Antibody substitutions against a bacterial ester cyclase

The target is an ester cyclase from bacteria, possibly a single domain of the protein.

Target sequence: MTSYFKAIRSAFDDRSIRRGIIIAEGQLVACQTWIEGTFVREFTMSPAGPLPPNGRRVIFDLINIFRFDDQGRLVEEWVRTDYRSFLRQLGAEGR

Starting antibody Fv: VH: EVKLEESGAELVRPGASVTLSCAASGYTFTNAAMHWVKQPPVGGLEWIGTLNDRIDFAAYNQNFKGRATLTADKSSSTAYMELRSLTSEDSAVYYCTRGGEQKGLFFGPKALDYWGQGTSVTVSS VL: DIQMTQSPSSLSASLGGKVTITCQSSQDVRNHLGWYQHKPGKGPRLLIHYASNLQPDIPSRFSGSGSGRDYSFSISNLEPEDTATYYCLQYLRNPLTFGAGTKLELK

Predicted structure:
């Protein structure tokens, strides 16, 4: 559930997280999330393979849906981004 | 049960093109990339390329770039490989094979965990 | 591209015995190394992923180890069904690359 945070920590410094719109219905929470960081180490979780750092400030613009159980524990997360923008910011030119 | 069902054997002329199909079932098609691998009559296995249809990303082995095109039809969960300008060197068995499923934000390196039965292509001399 | 050097190219071994196959990569593949069994007329079968993780339904007599550039694969208590060609695959970087294969025959 949290593996993408580990991938970001492995490759980016000076990270920050912001939430935007937050909507809740029952046990579901949807939100806008921005994760920023400076790309300073190799990023291995890329469909293009490992990408070398480029030193640029990168913004991951995310939509999250979280599902909680009856005890308030996070039991599922669905997360998506604009993958074209994501790859471009990391310096992976499309092929 | 995950299944990859490949199209039947092909006999084609030199210079022609062929399109091979791979019908996937038993998983959510867009959660995994589809890869294609060549096995010539003599020699080992050679990776041709990958298509991740959810994020519209493809990559190709340089040996096949310009001659191979990977596509997919999400509605039928079917992957396709077109191979153009065929020569006798292209006579081989071709496999489709799935990268491991990923549901999360990123698509990273995954082993090829399920394979089709292979499609034989013979380019007549 | 990452080259995979697989050794040996062929093996003969006795039932109940043990064999070891190696792959060396030209670059560190960070355990992104799979082992496959391939029998004629069938697609390859993934046995081990991430260097040492056994796939579901694969017997524990199959094992993998290694790190960096040097990886090993072993079969113990050899059975007649183990006659096959075995391949390593690095899947860290495109292009994905296979070792040349090892043909295993049981005496």
């Amino acid at each position: 559930m949290t593996s993408y945070f580990k991938a970001i920590r492995s490759a980016f410094d000076d990270r920050s997280i912001r939430r935007g719109i937050i909507i809740a219905e029952g046990q579901l929470v949807a939100c806008q999330t921005w994760i920023e960081g400076t790309f300073v180490r190799e990023f291995t979780m890329s469909p293009a393979g490992p990408l070398p750092p480029n030193g640029r400030r990168v913004i991951f613009d995310l939509i999250n849906i979280f599902r909680f159980d009856d005890q308030g524990r996070l039991v599922e997360e669905w997360v998506r981004t604009d993958y074209r923008s994501f790859l471009r910011q990391l310096g992976a030119e499309g092929r | 049960e995950v299944k990859l069902e490949e199209s039947g054997a092909e006999l084609v002329r030199p210079g022609a093109s062929v399109t091979l199909s791979c019908a996937a079932s038993g998983y959510t098609f867009t959660n995994a990339a589809m890869h294609w691998v060549k096995q010539p009559p003599v020699g080992g296995l050679e990776w041709i390329g990958t298509l991740n249809d959810r994020i519209d990303f493809a990559a190709y082995n340089q040996n096949f770039k310009g001659r191979a095109t990977l596509t997919a039809d999400k509605s039928s969960s079917t992957a396709y490989m077109e191979l153009r300008s065929l020569t006798s060197e292209d006579s081989a068995v071709y496999y489709c094979t799935r990268g491991g499923e990923q549901k999360g934000l990123f698509f990273g390196p995954k082993a090829l965990d399920y394979w089709g039965q292979g499609t034989s292509v013979t380019v007549s001399s | 591209d990452i080259q995979m050097t697989q050794s040996p190219s062929s093996l003969s071994a006795s039932l109940g015995g043990k064999v070891t196959i190696t792959c060396q990569s030209s670059q560190d593949v960070r355990n992104h190394l799979g082992w496959y069994q391939h029998k004629p007329g069938k697609g390859p079968r993934l046995l081990i992923h991430y260097a040492s993780n056994l796939q579901p339904d694969i017997p524990s007599r199959f094992s993998g180890s290694g790190s960096g550039r040097d990886y090993s694969f072993s079969i113990s208590n050899l059975e007649p069904e183990d006659t096959a060609t075995y391949y390593c695959l690095q899947y860290l970087r495109n292009p994905l690359t296979f070792g040349a294969g090892t043909k295993l025959e049981l005496k």

The site combines helix residues (including Tyr4, Ala7, Ile8, Tyr83, Phe86 and Leu87), strand residues (including Leu62, Val79 and Arg80) and a loop from Glu42 to Pro50. Antibody residues are marked HC (heavy chain) or LC (light chain) and numbered sequentially along each; unmarked residues are the target's.

All structures and binding effects here come from computation, not experiment. Each candidate is built on and compared with the working design, the best so far.

1. HC Gly108 and HC Pro109, in CDR-H3, graze the target loop around Thr44. What happens with arginine in place of the glycine and leucine in place of the proline? Result: Predicted affinity is essentially unchanged, and neither is kept. The leucine packs on Pro50, but the arginine finds no steady partner.

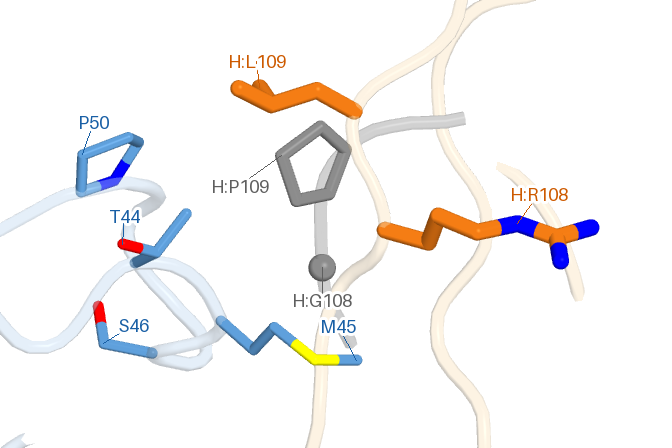
HC Gly108Arg and HC Pro109Leu near Thr44, Met45, Ser46 and Pro50, with old side chains gray, new ones orange and target residues blue. Each close-up shows one of several predicted models, with close polar atoms joined by dashes; the discussion ignores those that don't recur across predictions.

2. HC Leu105 packs among Tyr4, Leu62, Val79, Arg80, Thr81 and Tyr83, and its backbone hydrogen-bonds to Tyr83. What about phenylalanine in its place, with isoleucine in place of the noncontacting LC Val29? Result: The modelled interface deteriorates sharply, leaving no reliable binding position. The ring may fit this pocket poorly.

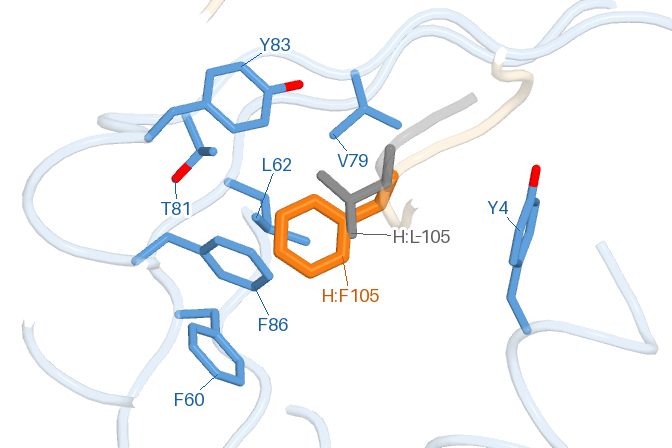
HC Leu105Phe among Tyr4, Leu62, Val79 and Tyr83.

3. HC Ala58 brushes Arg95, while HC Gly104 lies lightly against Val79, Arg80 and Tyr83. How do tryptophan in place of the alanine and valine in place of the glycine fare? Result: The predicted loss is large, and the antibody cannot be placed with confidence. Valine may crowd or strain CDR-H3, though the tryptophan could contribute.

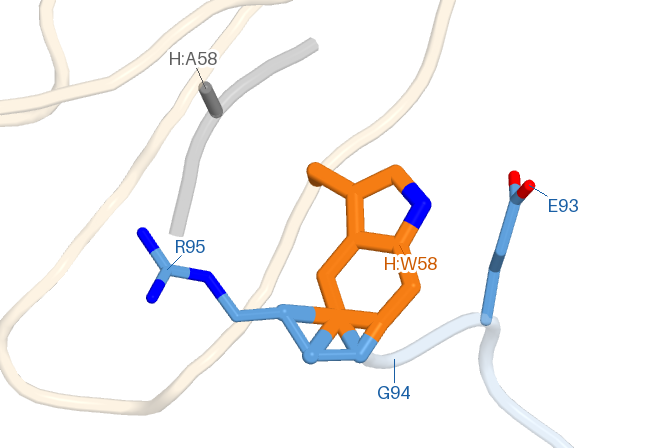
HC Ala58Trp near Glu93, Gly94 and Arg95.

4. LC Arg93, in CDR-L3, forms a salt bridge with Glu42 and packs on Pro50. What follows from asparagine in its place, plus alanine in place of HC Gly104? Result: Predicted affinity is far lower, and the docking is uncertain. Asparagine lacks arginine's reach and charge, and even a methyl group may be too much at HC position 104.

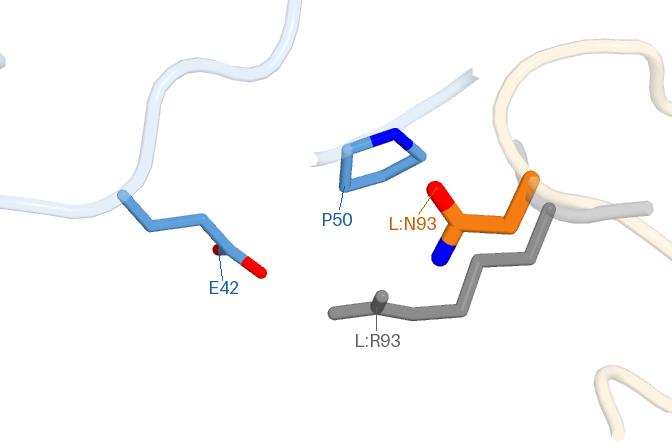
LC Arg93Asn near Glu42 and Pro50.

5. LC Arg30, in CDR-L1, also pairs with Glu42. What is the effect of asparagine in its place, isoleucine in place of the pocket-filling HC Leu105, and aspartate in place of HC Gly108? Result: The predicted effect is strongly negative. The salt bridge disappears, the aspartate only skims Met45, and the isoleucine loses Tyr4, Arg80 and Tyr83. Branching next to the backbone may keep it from seating as leucine does.

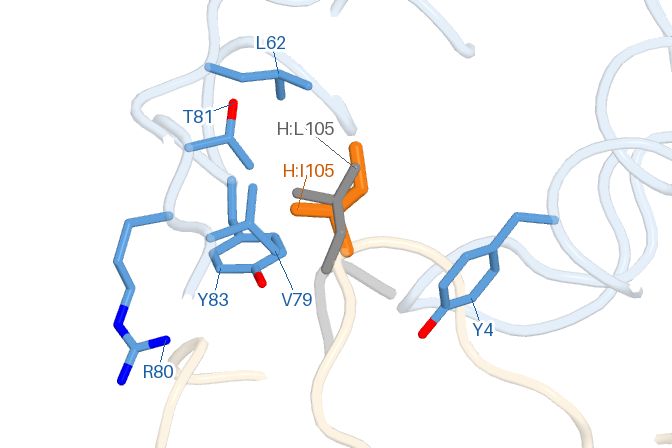
HC Leu105Ile among Tyr4, Leu62, Val79 and Tyr83.

6. Both LC arginines that pair with Glu42 change next. What do lysine in place of LC Arg30 and leucine in place of LC Arg93 do? Result: They are predicted to impair binding severely, and no dependable arrangement emerges. Lysine keeps the charge, but neither newcomer has arginine's broad hydrogen-bonding tip, which may matter here.

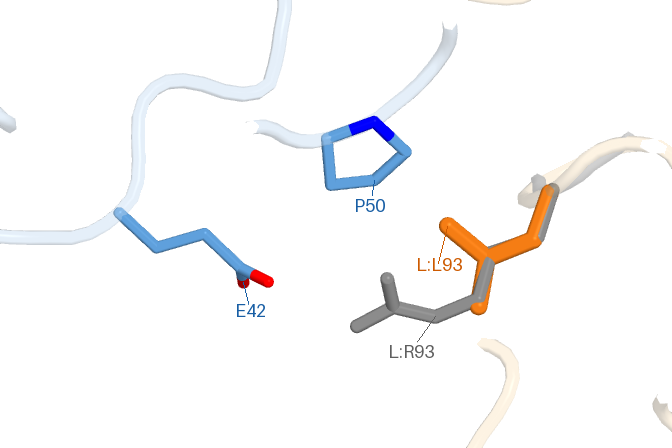
LC Arg93Leu near Glu42 and Pro50, overlaid on the working design's pose.

7. HC Asn52, in CDR-H2, has no steady target contact, and HC Pro109 grazes Thr44. What about phenylalanine in place of the asparagine and isoleucine in place of the proline? Result: The modelled interface improves, and both enter the working design. The isoleucine packs on Pro47 and Gly49, and HC Phe107 now meets Tyr83, while the phenylalanine at HC position 52 makes no steady contact. Added nonpolar packing may outweigh the loss of the salt bridge from LC Arg93 to Glu42.

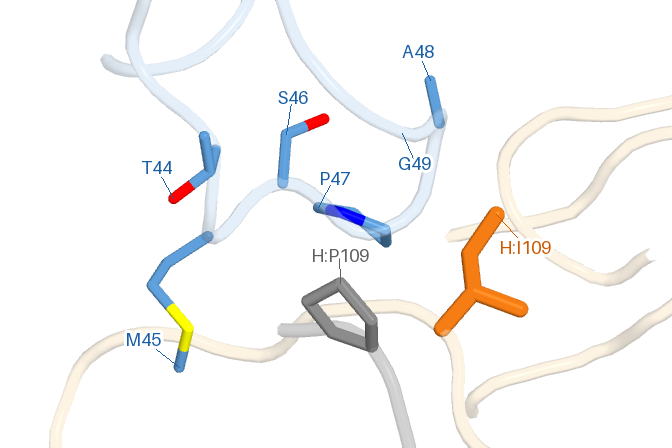
HC Pro109Ile beside the loop from Thr44 to Gly49.

8. HC Phe107 rests on Tyr83, HC Gly108 skims Met45 to Pro47, and LC Leu92 packs on Pro50. How does a candidate fare with methionine, tyrosine and histidine in their respective places? Result: A large predicted loss follows. The newcomers pack on Pro47, Met45 and Pro50, respectively, but HC position 107 leaves Tyr83, and packing on Arg80 and Gly49 is lost elsewhere. CDR-H3 may sit less snugly.

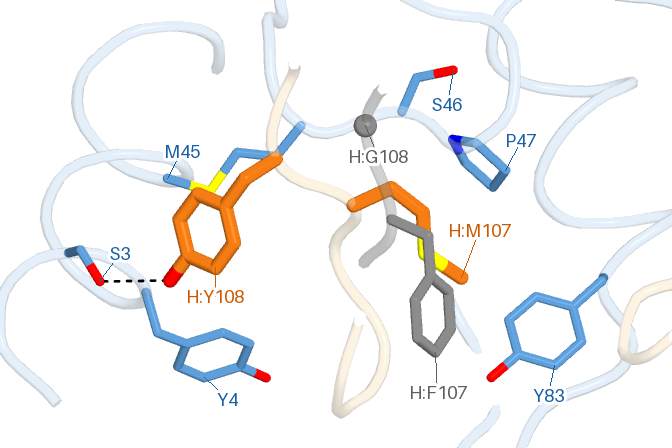
HC Phe107Met and HC Gly108Tyr near Met45, Pro47 and Tyr83.

9. HC Ile109 covers Pro47 and Gly49. What happens with lysine in its place and phenylalanine in place of LC Leu92, which lies on Pro50? Result: The predicted effect is about neutral, so neither stays. Both touch the loop only lightly, but LC Arg93 regains its salt bridge with Glu42, perhaps compensating.

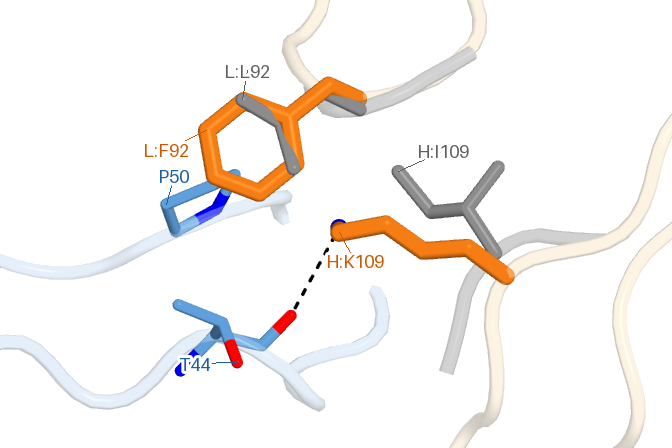
HC Ile109Lys and LC Leu92Phe near Thr44 and Pro50, with the working design overlaid on the new pose.

10. LC Asn94 hydrogen-bonds to the backbone of Pro47. What about histidine in its place, with aspartate in place of HC Asn31 and arginine in place of HC Lys103, both currently without steady contacts? Result: The modelled interface holds level, and the working design stands. The histidine just brushes Pro47 and Ala48, and the others remain unengaged, suggesting that the hydrogen bond is dispensable.

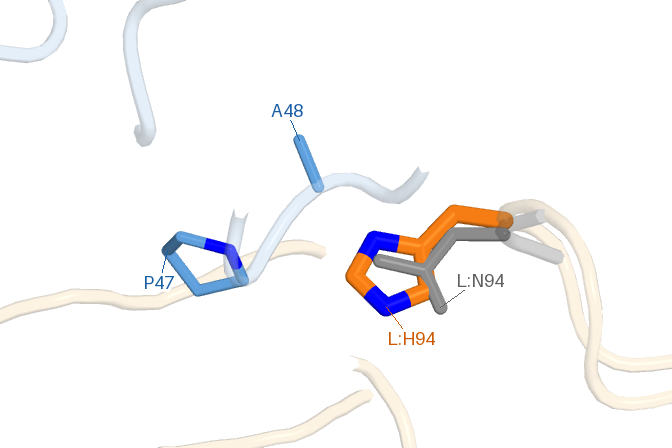
LC Asn94His beside Pro47 and Ala48.

11. HC Gly108 and LC Asn94 both border the target loop at Pro47. What follows from proline in place of the glycine and tyrosine in place of the asparagine? Result: Predicted affinity is higher, and both are carried forward. The proline packs on Met45, and the tyrosine trades the hydrogen bond for packing on Ala48. Both rings plausibly suit this largely nonpolar loop, and proline may also stiffen CDR-H3.

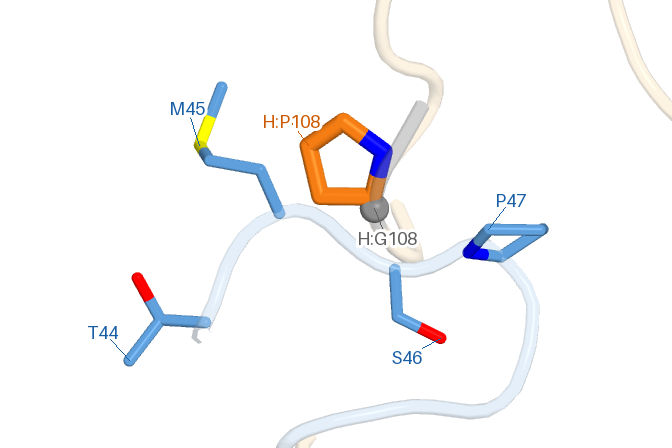
HC Gly108Pro beside Thr44, Met45, Ser46 and Pro47.

12. HC Leu105 fills its pocket, HC Phe107 lies on Tyr83, and LC Leu92 covers Pro50. What do isoleucine, threonine and proline do in their respective places? Result: The modelled interface deteriorates badly. The isoleucine loses Tyr4, Leu62 and the hydrogen bond to Tyr83, the threonine swaps Tyr83 for a backbone hydrogen bond with Met45, and the proline hardly reaches Pro50. HC Phe106 also loses Ala7 and Met45, suggesting a loosened hydrophobic core.

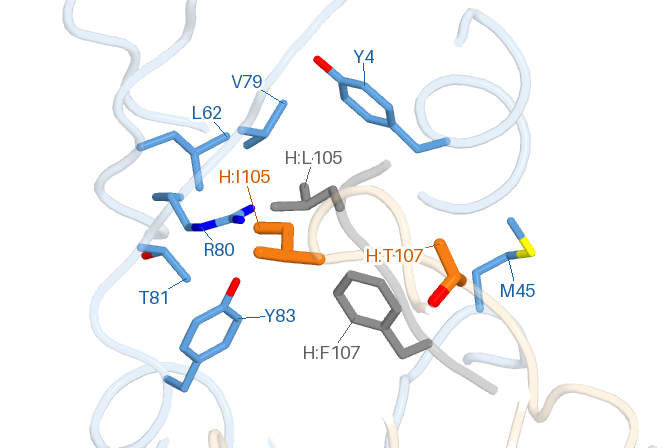
HC Leu105Ile and HC Phe107Thr near Tyr4, Met45, Leu62 and Tyr83.

13. Neither LC Val29 nor LC His32 steadily touches the target. What about isoleucine in place of the valine and arginine in place of the histidine? Result: Predicted affinity hardly moves, and neither is adopted. Both remain out of contact, although HC Asp56 gains a salt bridge with Arg95. This tolerance points to HC Phe105 as the likelier problem in candidate 2.

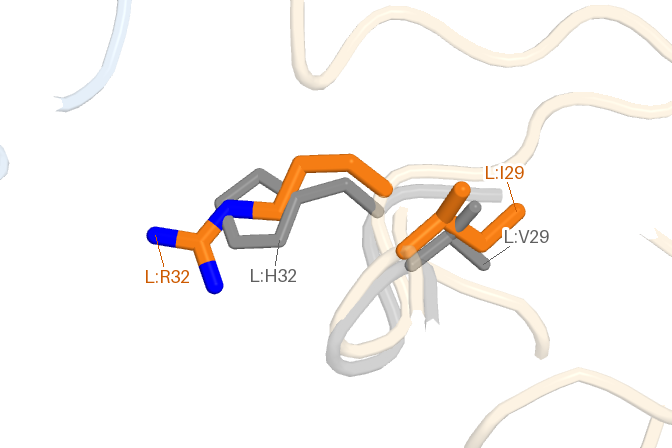
LC Val29Ile and LC His32Arg, with no target residue close enough to draw.

14. HC Arg54, in CDR-H2, packs against the like-charged Arg80. What is the effect of glutamate in its place, with tyrosine in place of HC Ala58 and aspartate in place of LC Asn31, both currently without steady contacts? Result: The trio is predicted to improve binding and joins the working design. The glutamate forms a salt bridge with Arg80, which also gains contacts with HC Gly104 and HC Phe107. The tyrosine grazes Arg84 and Arg95, and the aspartate stays unengaged. Turning repulsion into attraction is the likeliest cause, though it is not tested alone.

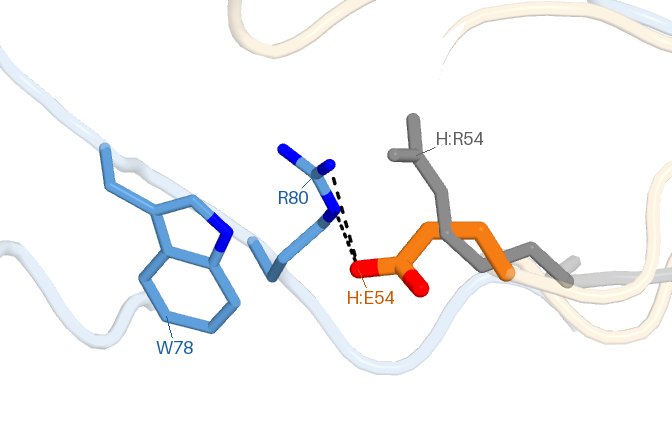
HC Arg54Glu near Trp78 and Arg80.

15. HC Phe106 nestles among Tyr4, Ala7, Ile8, Phe43, Met45 and Phe86, while HC Phe107 packs on Arg80 and Tyr83. How does tyrosine in place of each fare? Result: The predicted effect is heavily negative. HC Tyr106 keeps its packing and hydrogen-bonds to the Tyr4 backbone, and HC Tyr107 bonds to Tyr83 and the Met45 backbone. However, several contacts with Arg80 vanish, and burying a hydroxyl in a greasy pocket may cost more than it returns.

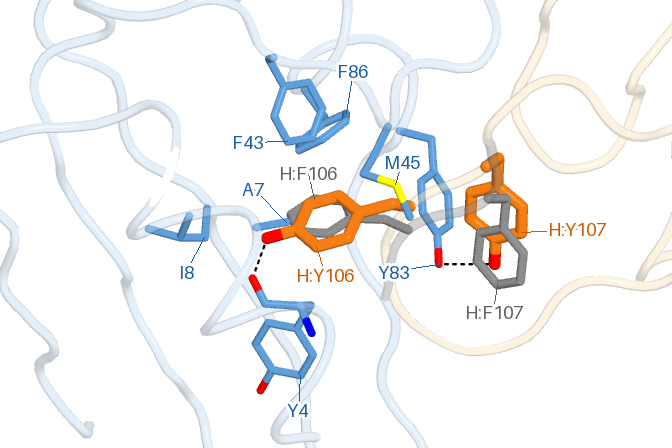
HC Phe106Tyr and HC Phe107Tyr near Tyr4, Phe43, Met45 and Tyr83.

16. HC Glu54 pairs with Arg80, HC Pro108 packs on Met45, and HC Asp53 has no steady contact. What happens with glycine, phenylalanine and glutamate in their respective places? Result: There is a predicted loss. The phenylalanine still packs on Met45 and HC Glu53 finds no partner, so the missing salt bridge, and perhaps proline's lost rigidity, may explain it.

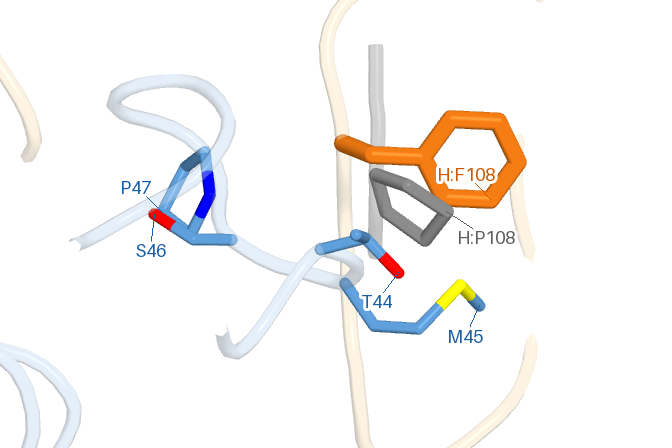
HC Pro108Phe beside Thr44, Met45, Ser46 and Pro47.

17. HC Ile55 packs on Pro47 and Tyr83. What about leucine in its place, proline in place of the pocket residue HC Leu105, and lysine in place of LC Arg30, the partner of Glu42? Result: Predicted affinity is much lower. The leucine keeps both contacts, but the lysine scarcely reaches Glu42. The proline loses Tyr4, Leu62 and Arg80 and, lacking a backbone NH, cannot donate a hydrogen bond to Tyr83. New bonds from HC Lys103 to Glu76 and Val79 apparently do not compensate.

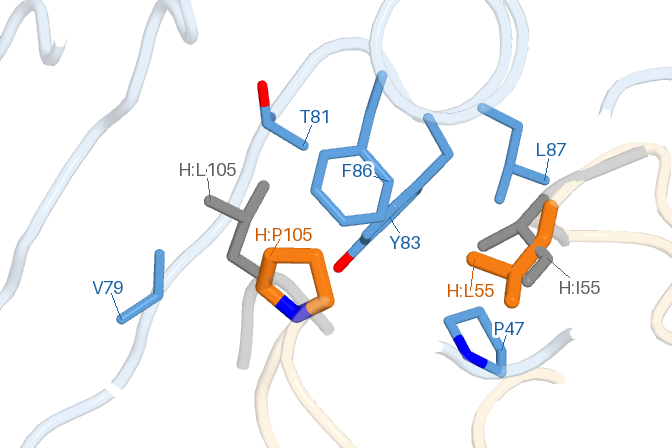
HC Leu105Pro and HC Ile55Leu near Pro47, Val79 and Tyr83, with the working design overlaid on the new pose.

The best design is candidate 14, which retains the substitutions from candidates 7 and 11. Its interface is modelled with confidence, and its predicted affinity is far higher than the starting antibody's.

Final sequence: VH: EVKLEESGAELVRPGASVTLSCAASGYTFTNAAMHWVKQPPVGGLEWIGTLFDEIDFYAYNQNFKGRATLTADKSSSTAYMELRSLTSEDSAVYYCTRGGEQKGLFFPIKALDYWGQGTSVTVSS VL: DIQMTQSPSSLSASLGGKVTITCQSSQDVRDHLGWYQHKPGKGPRLLIHYASNLQPDIPSRFSGSGSGRDYSFSISNLEPEDTATYYCLQYLRYPLTFGAGTKLELK

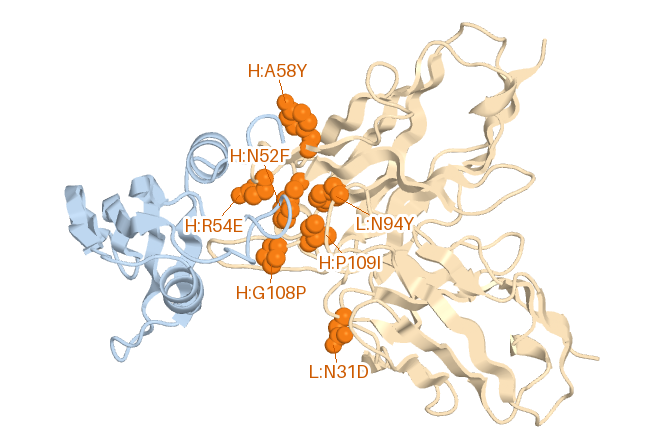
The final complex, with the target pale blue, the antibody pale orange and side chains that differ from the start as orange spheres.

The predictions favor a hydrophobic CDR-H3 core: HC Leu105 against Tyr4, Leu62 and Val79, HC Phe106 in the neighboring pocket, and HC Phe107 on Arg80 and Tyr83, with glycine at HC position 104. They also favor nonpolar cover for the Met45 to Pro50 loop, supplied by HC Ile55, HC Phe57, HC Pro108, HC Ile109, LC Leu92 and LC Tyr94. At the edges, they prefer HC Glu54 opposite Arg80, LC Arg30 opposite Glu42, and LC Arg93 against Pro50.

Because substitutions come in groups, individual roles remain inferences. Still, the predictions argue against reshaping HC Leu105, enlarging HC Gly104, adding hydroxyls to the core phenylalanines, replacing either of those LC arginines, or facing Arg80 with positive charge.